# Mutating a minibinder against a Burkholderiaceae M24 family metallopeptidase

The target is an M24 family metallopeptidase from Burkholderiaceae.

Target sequence: MLQKGDLLAFDTDMVGPYGYCSDISRTWLVGDSRPSDEQRKLYELAYSQVHYNMDLLRPGMTFKEFADRAWTIPDQYIKNRYCCLAHGIGMVDEYPSIAHQADWDSAGYDGRFEAGMTVCVESYIGAEGGTEGVKLEQQVVIGERGCVSLTGCGFETDWL

Starting binder sequence: GFVIDFTVEVGGRRKRGRIVNDDDDYDVDNLFDIKEKPFFEEDDDGNITIFIRVIYLSHIYIVEFDNDGLRVHQ

The two are predicted to dock like this:
């Protein structure tokens, strides 16, 4: 049953010709409701996770360095973390997939970011035992002076 | 052509959708965008319908989602 004040998540994966691929996730509220204190907290943490990790990306950084320096997920949210920190996008499905530090021994592999790589930076914040979560995902291109976003799709900054 | 796969999740309910477009004439300058927040309509019984405008390669789609399911309009 859809209700005003529910979190609305929209997750897209688009495949076009000539490598014009996109992978974007956003979270909103149903209706003109204001977010609850818990919803704002979840959003602020997810927003922080995705933007902190975007700001880390640079040419020459290894996947392990990225995982080690990534935004620290608070203990109550770590069990529900998304399956990866970031992943590539294009003709090869989500390769590379960058494991969280916590998952490195089982899922990590060596590699290095390069200028011109298109990367989707992922976040998910949901409390263990809770019923709500926020997923945000931003597609960027790694440049010499930092990441450049590939979409004009904004975030809910008034929730912050 | 192109393919859009997407998932809408509200209140723990998840629905998947797919858009397939065979058009070879598209504008690469407008890769992906959702320029406006989703909008909502509520009927007299309190049932809510959600509308999300999706732009991909200059094609515009409306994703419509309610208690009865998910529909896509061009």
């Amino acid at each position: 049953m859809l209700q005003k004040g529910d979190l609305l998540a929209f997750d897209t994966d688009m495949v076009g010709p000539y490598g014009y691929c996109s992978d974007i996730s956003r979270t909103w509220l149903v209706g003109d409701s204001r977010p609850s204190d818990e919803q704002r907290k979840l959003y602020e943490l997810a927003y922080s996770q995705v933007h902190y990790n975007m700001d880390l990306l640079r040419p020459g950084m290894t996947f392990k360095e990225f995982a080690d320096r990534a935004w620290t997920i608070p203990d109550q949210y770590i069990k529900n973390r998304y399956c990866c920190l970031a992943h590539g996008i294009g003709m090869v499905d989500e390769y590379p997939s960058i494991a969280h530090q916590a998952d490195w021994d089982s899922a990590g592999y060596d590699g290095r970011f390069e200028a011109g790589m298109t990367v989707c930076v992922e976040s998910y914040i949901g409390a263990e035992g809770g019923t709500e979560g926020v997923k945000l995902e931003q597609q960027v291109v790694i440049g010499e002076r930092g990441c450049v976003s590939l979409t004009g799709c904004g975030f809910e900054t008034d929730w912050l | 052509g192109f393919v859009i796969d997407f998932t809408v999740e509200v209140g723990g309910r998840r629905k998947r959708g797919r858009i397939v477009n065979d058009d070879d004439d598209y504008d690469v300058d407008n890769l992906f965008d959702i320029k406006e927040k989703p909008f909502f309509e509520e009927d007299d019984d309190g049932n809510i319908t959600i509308f999300i405008r999706v732009i991909y390669l200059s094609h515009i789609y409306i994703v419509e989602f309610d208690n009865d399911g998910l529909r896509v309009h061009q």

All structures and binding effects described here are computed predictions, not measurements.

## Step 1

Binder valine 54, which rests against target Phe10, is mutated to tyrosine. The mutation is predicted to be detrimental to binding, so the starting design remains the baseline. Tyr54 keeps that contact and adds target Met14, but its large, polar-tipped ring may fit poorly among these nonpolar side chains.

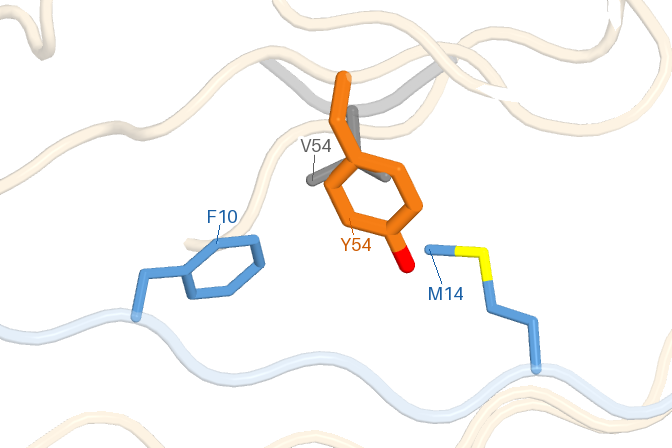
Valine 54 to tyrosine, with the old side chain gray, the new one orange, and target Phe10 and Met14 blue. The close-ups each come from a single predicted structure, whose polar contacts are dashed; the description keeps to bonds found in a majority of the models.

## Step 2

Binder threonine 7, whose backbone pairs with that of target Asp11, is mutated to asparagine. According to the structural model, this decreases binding. The backbone hydrogen bond survives, so the cost may lie in replacing a β-branched residue with one less suited to a strand.

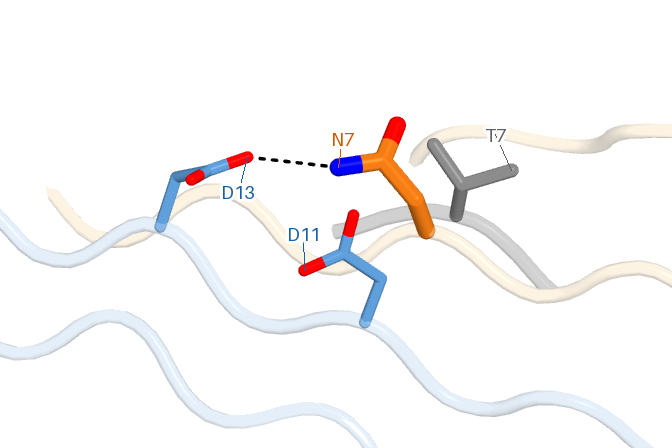
Threonine 7 to asparagine, beside target Asp11 and Asp13.

## Step 3

The binder takes two mutations, valine 10 to alanine and arginine 53 to glutamate. Val10 touches target Leu2, Asp6 and Leu8, while Arg53 makes no lasting contact. Together they improve the predicted affinity, and both enter the baseline. Ala10 touches only target Leu8, and Glu53 stays off the interface. Alanine may relieve crowding, although this step alone cannot separate the two mutations.

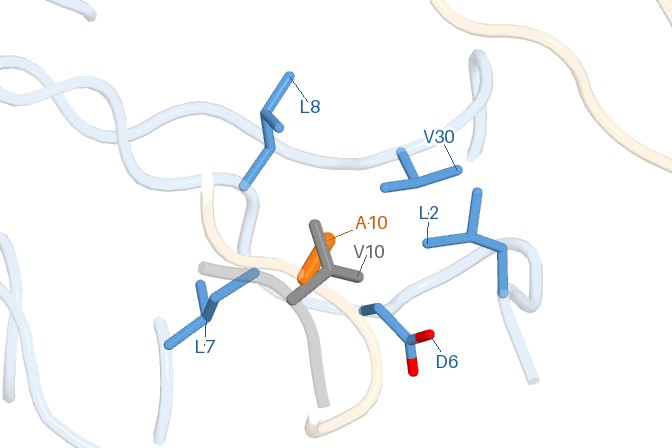
Valine 10 to alanine, near target Leu2, Asp6 and Leu8.

## Step 4

Binder aspartate 5, backbone-paired with target Asp13, is mutated to proline, and valine 72, outside the interface, to isoleucine. In short, binding is expected to stay the same, and neither is kept. Pro5 retains a backbone hydrogen bond and leans on target Asp13 and Val15, while Ile72 finds no partner. Contacts lost at binder Ile4, Val8 and Tyr26 may offset any gain.

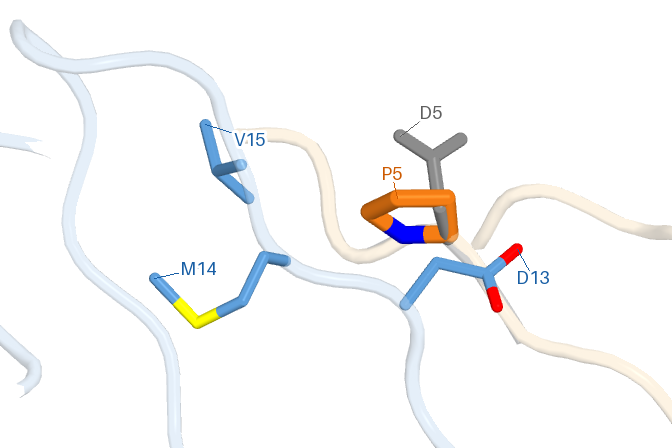
Aspartate 5 to proline, beside target Asp13, Met14 and Val15.

## Step 5

Binder alanine 10, in contact with target Leu8, is mutated to arginine. The variant is predicted to bind far more weakly than the baseline. Arg10 forms a salt bridge with target Asp6 and a hydrogen bond to Gln3, but binder Pro38 and Asn67 lose packing against target Leu8 and Leu2, respectively. Accommodating the long, charged side chain probably disturbs this hydrophobic patch.

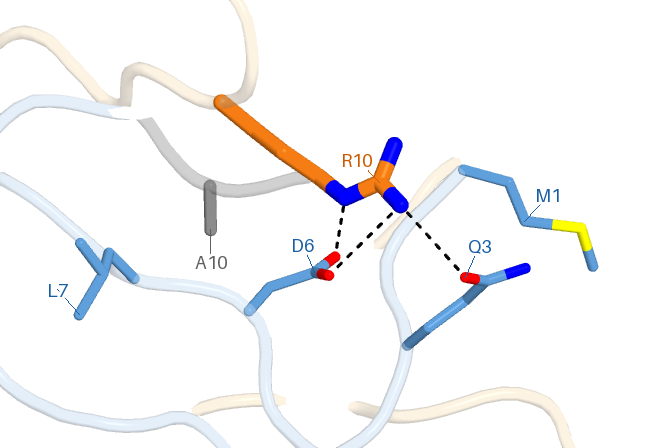
Alanine 10 to arginine near target Gln3 and Asp6, with the old binder overlaid on the new pose.

## Step 6

Binder glutamate 9, backbone-paired with target Ala9, is mutated to leucine, and leucine 57, a loop residue touching target Pro17, to alanine. In modelled binding, the pair is neither a gain nor a loss, and the baseline stands. Leu9 keeps the pairing, while Ala57 loses its contact, suggesting that neither original side chain is essential.

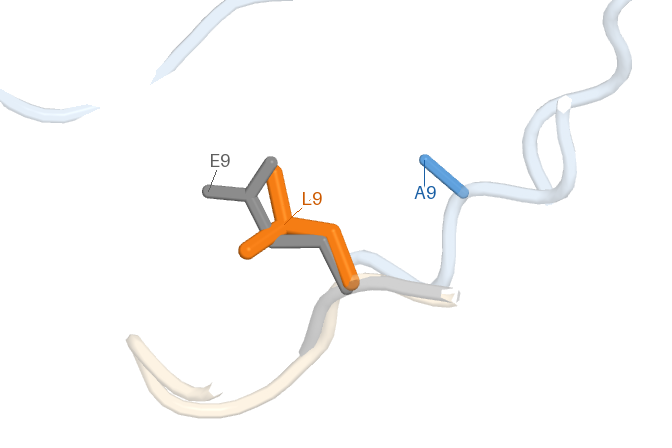
Glutamate 9 to leucine, opposite target Ala9.

## Step 7

Binder aspartate 5, the strand partner of target Asp13, is mutated to phenylalanine. The mutation is predicted to be neutral and is not retained. Phe5 preserves the pairing, lies against Asp13 and adds a backbone hydrogen bond to target Thr12. The main chain seems to matter more here than the side chain.

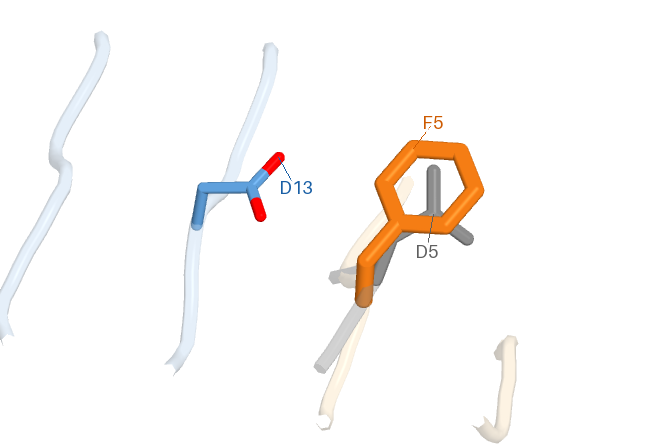
Aspartate 5 to phenylalanine, beside target Asp13.

## Step 8

Binder alanine 10, next to target Leu8, is mutated to phenylalanine. The model indicates decreased binding. The ring reaches target Leu2 as well as Leu8, but binder Phe65 and Asn67 stop packing against Leu2, and Pro38 against Leu8. Even hydrophobic bulk appears to displace its neighbours here.

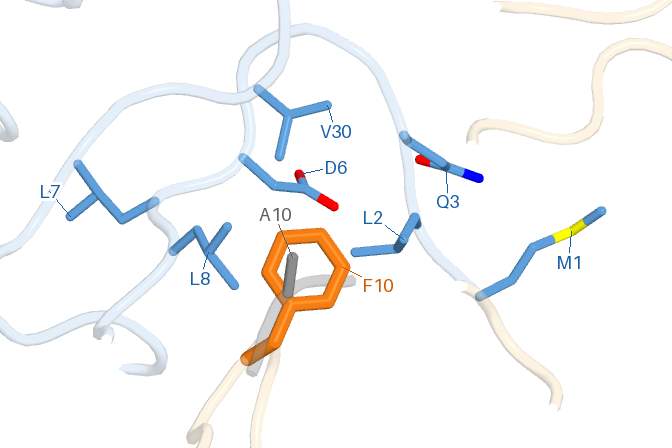
Alanine 10 to phenylalanine, among target Leu2, Asp6, Leu8 and Val30.

## Step 9

The binder mutations are valine 8 to asparagine and aspartate 66 to asparagine. Val8 sits against target Phe10, whereas Asp66 only grazes target Leu2. Introduced together, they severely compromise the computed affinity. Asn66 still grazes Leu2, but Asn8 now meets target Met14 and hydrogen-bonds to the Val15 backbone. A polar group on the strand's hydrophobic face may shift its alignment, though neither mutation is tested alone.

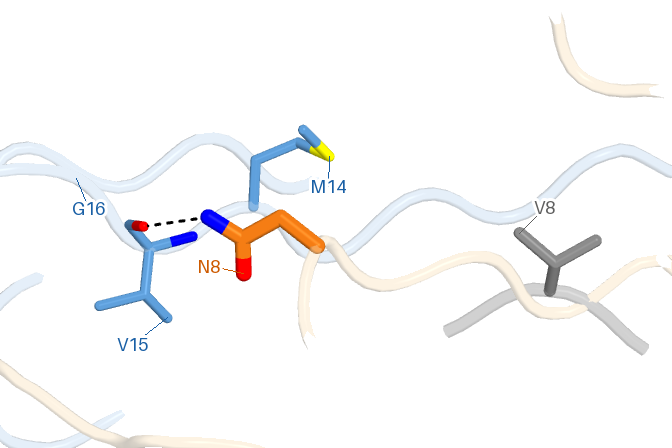
Valine 8 to asparagine near target Met14, Val15 and Gly16, with the old binder overlaid on the new pose.

## Step 10

Binder valine 8, against target Phe10, is mutated to isoleucine. Variant and baseline are predicted to bind about equally, so valine stays. Ile8 touches target Leu8 as well as Phe10. Both residues are nonpolar and β-branched, which probably makes them interchangeable.

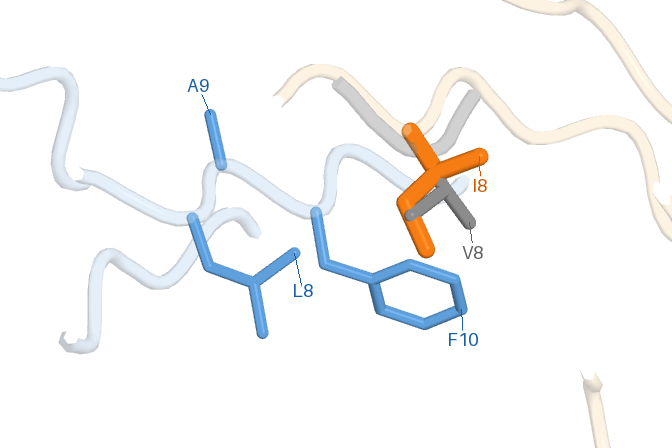
Valine 8 to isoleucine, beside target Leu8, Ala9 and Phe10.

## Step 11

Binder aspartate 5, paired with target Asp13, is mutated to asparagine, and lysine 37, salt-bridged to target Glu156, to arginine. Predicted binding neither rises nor falls, and the baseline is unchanged. The pairing and the salt bridge both persist, as befits conservative replacements.

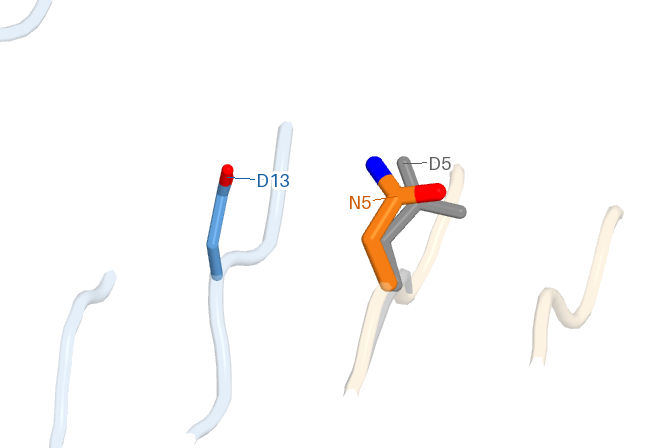
Aspartate 5 to asparagine, opposite target Asp13.

## Step 12

Binder alanine 10, touching target Leu8, is mutated back to valine, with Glu53 left in place. The reversion is predicted to be detrimental. Val10 regains target Leu2 and Asp6, so those contacts may reflect crowding. This comparison isolates position 10 and supports crediting alanine for the gain in step 3.

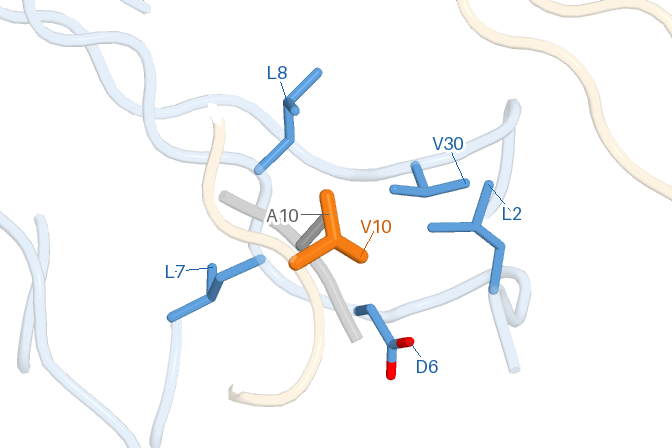
Alanine 10 to valine, near target Leu2, Asp6 and Leu8.

## Step 13

Binder isoleucine 60, a strand residue with no persistent target contact, is mutated to threonine. In the model, binding is unaffected, and the mutation is dropped. Thr60 is also clear of the target, which likely explains the tolerance.

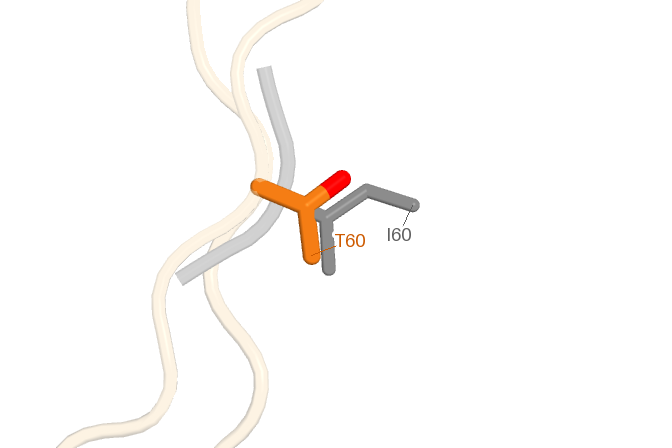
Isoleucine 60 to threonine, with no target residue close enough to draw.

## Step 14

Binder glycine 11, in a loop that skims target Met1, Leu2, Asp6 and Leu7, is mutated to lysine. The mutation lowers the predicted affinity. Lys11 lies against target Asp6 without forming a salt bridge. The loop may need glycine's small size or backbone freedom.

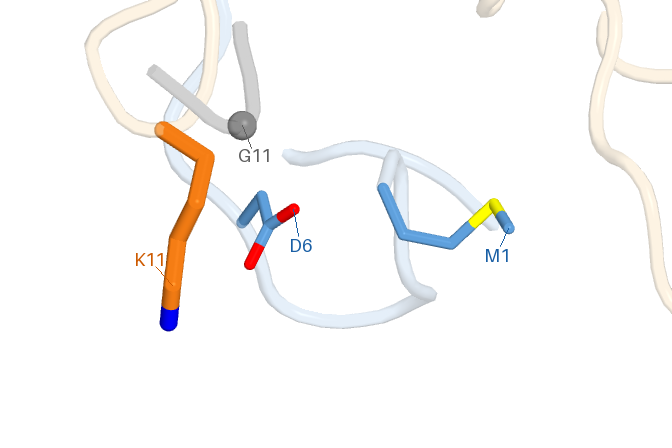
Glycine 11 to lysine, near target Met1 and Asp6.

## Step 15

Binder valine 8, against target Phe10, is mutated to isoleucine, and arginine 71, off the interface, to tyrosine. The short prediction is no change, and neither is adopted. Ile8 again adds target Leu8 and Tyr71 makes no stable contact, so the variant apparently behaves like that of step 10.

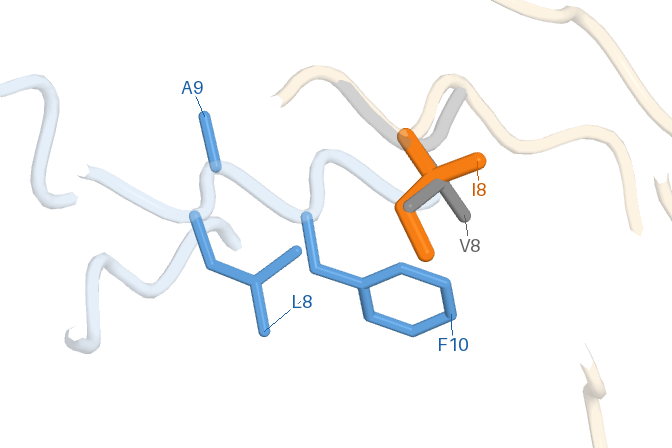
Valine 8 to isoleucine, with target Leu8, Ala9 and Phe10.

## Step 16

Binder glutamate 36, on the third strand and without a regular target partner, is mutated to leucine. The variant is predicted to bind more tightly and becomes the baseline. Leu36 nestles among target Phe10, Ile24, Trp28 and Cys153, while binder Phe32 moves from target Thr12 and Met14 to Tyr20. Leucine probably fills a hydrophobic pocket where burying a carboxylate would be costly.

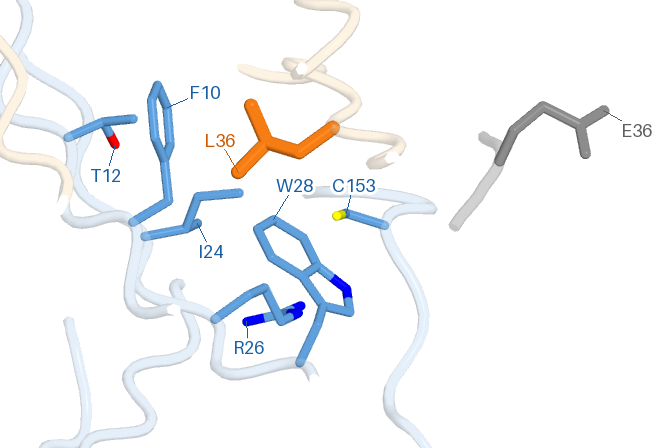
Glutamate 36 to leucine among target Phe10, Ile24, Trp28 and Cys153, with the old binder overlaid on the new pose.

## Step 17

Binder isoleucine 52, which contacts target Leu8, Phe10 and Trp28, is mutated to valine. In computed binding this is neither a gain nor a loss, so isoleucine stays. Val52 gives up Leu8 but keeps both aromatic partners, which seems sufficient.

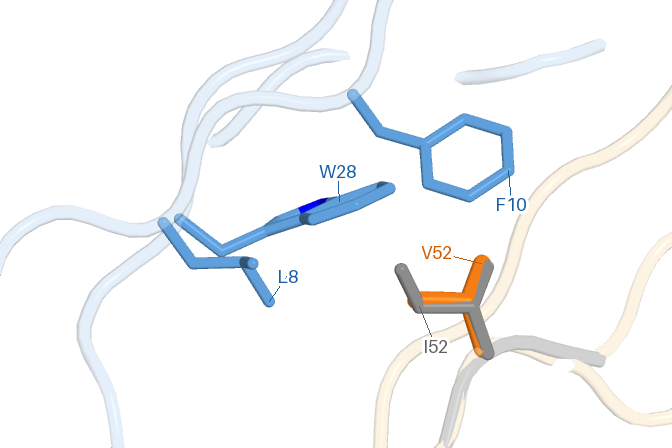
Isoleucine 52 to valine, beside target Leu8, Phe10 and Trp28.

## Step 18

Binder alanine 10, touching target Leu8, is mutated to phenylalanine, and proline 38, touching target Trp28, to tryptophan. The pair is predicted to harm binding. The new phenylalanine contacts target Leu2, Gln3, Asp6, Leu8 and Val30, and Trp38 spans target Leu8 and Trp28 through Val30. Binder Phe40 loses its hold on Leu8. Crowding would agree with step 8, but the tryptophan's own effect is unresolved.

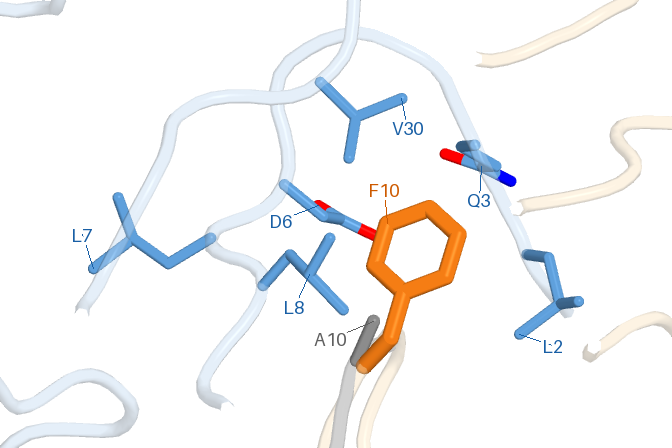
Alanine 10 to phenylalanine, among target Leu2, Gln3, Asp6, Leu8 and Val30.

## Step 19

Binder aspartate 5, which pairs with and rests against target Asp13, is mutated to asparagine. According to the model, binding is unaffected, and aspartate stays. Asn5 adds a hydrogen bond to Asp13, perhaps worth little in competition with water.

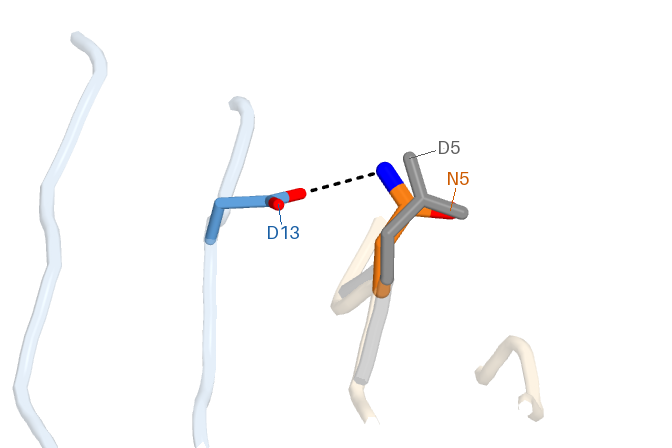
Aspartate 5 to asparagine, next to target Asp13.

## The final design

The best design comes from step 16 and carries valine 10 to alanine, glutamate 36 to leucine and arginine 53 to glutamate. It is predicted to bind far better than the starting design, and its interface is modelled with confidence.

Final binder sequence: GFVIDFTVEAGGRRKRGRIVNDDDDYDVDNLFDIKLKPFFEEDDDGNITIFIEVIYLSHIYIVEFDNDGLRVHQ

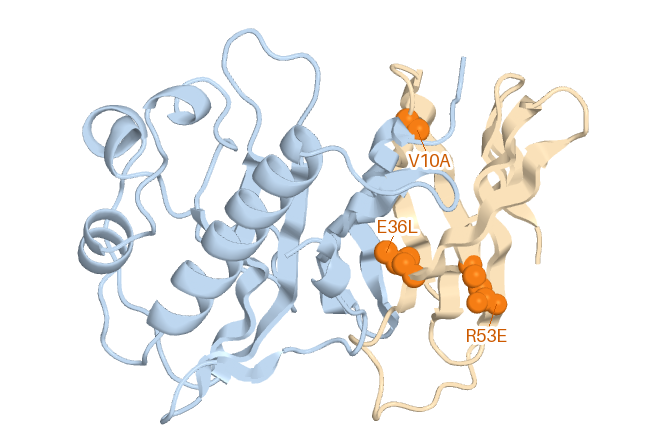
The final complex, with the target pale blue, the binder pale orange and the side chains that differ from the start as orange spheres.

## What this target wants from a binder

The predictions favor a binder that extends the target's β-sheet, pairing the backbones of binder positions 3, 5, 7 and 9 with target Val15, Asp13, Asp11 and Ala9. Position 5 accepts varied side chains, whereas position 7 prefers threonine to asparagine.

They also favor nonpolar cover for target Leu8, Phe10, Ile24 and Trp28. On the binder, this means leucine at 36, valine or isoleucine at 8 and 52, and valine rather than tyrosine at 54. Binder Phe32, Phe40 and Ile50 extend the packing, and Glu42 forms a salt bridge with target Lys4, though none of these is tested by mutation.

Near target Leu2, Asp6 and Leu8, small binder residues fare best, with alanine at 10 and glycine at 11. The predictions argue against bulk at these positions and, less certainly, against a polar residue at 8. Added contacts appear to help when they fill available hydrophobic space without crowding the residues already there.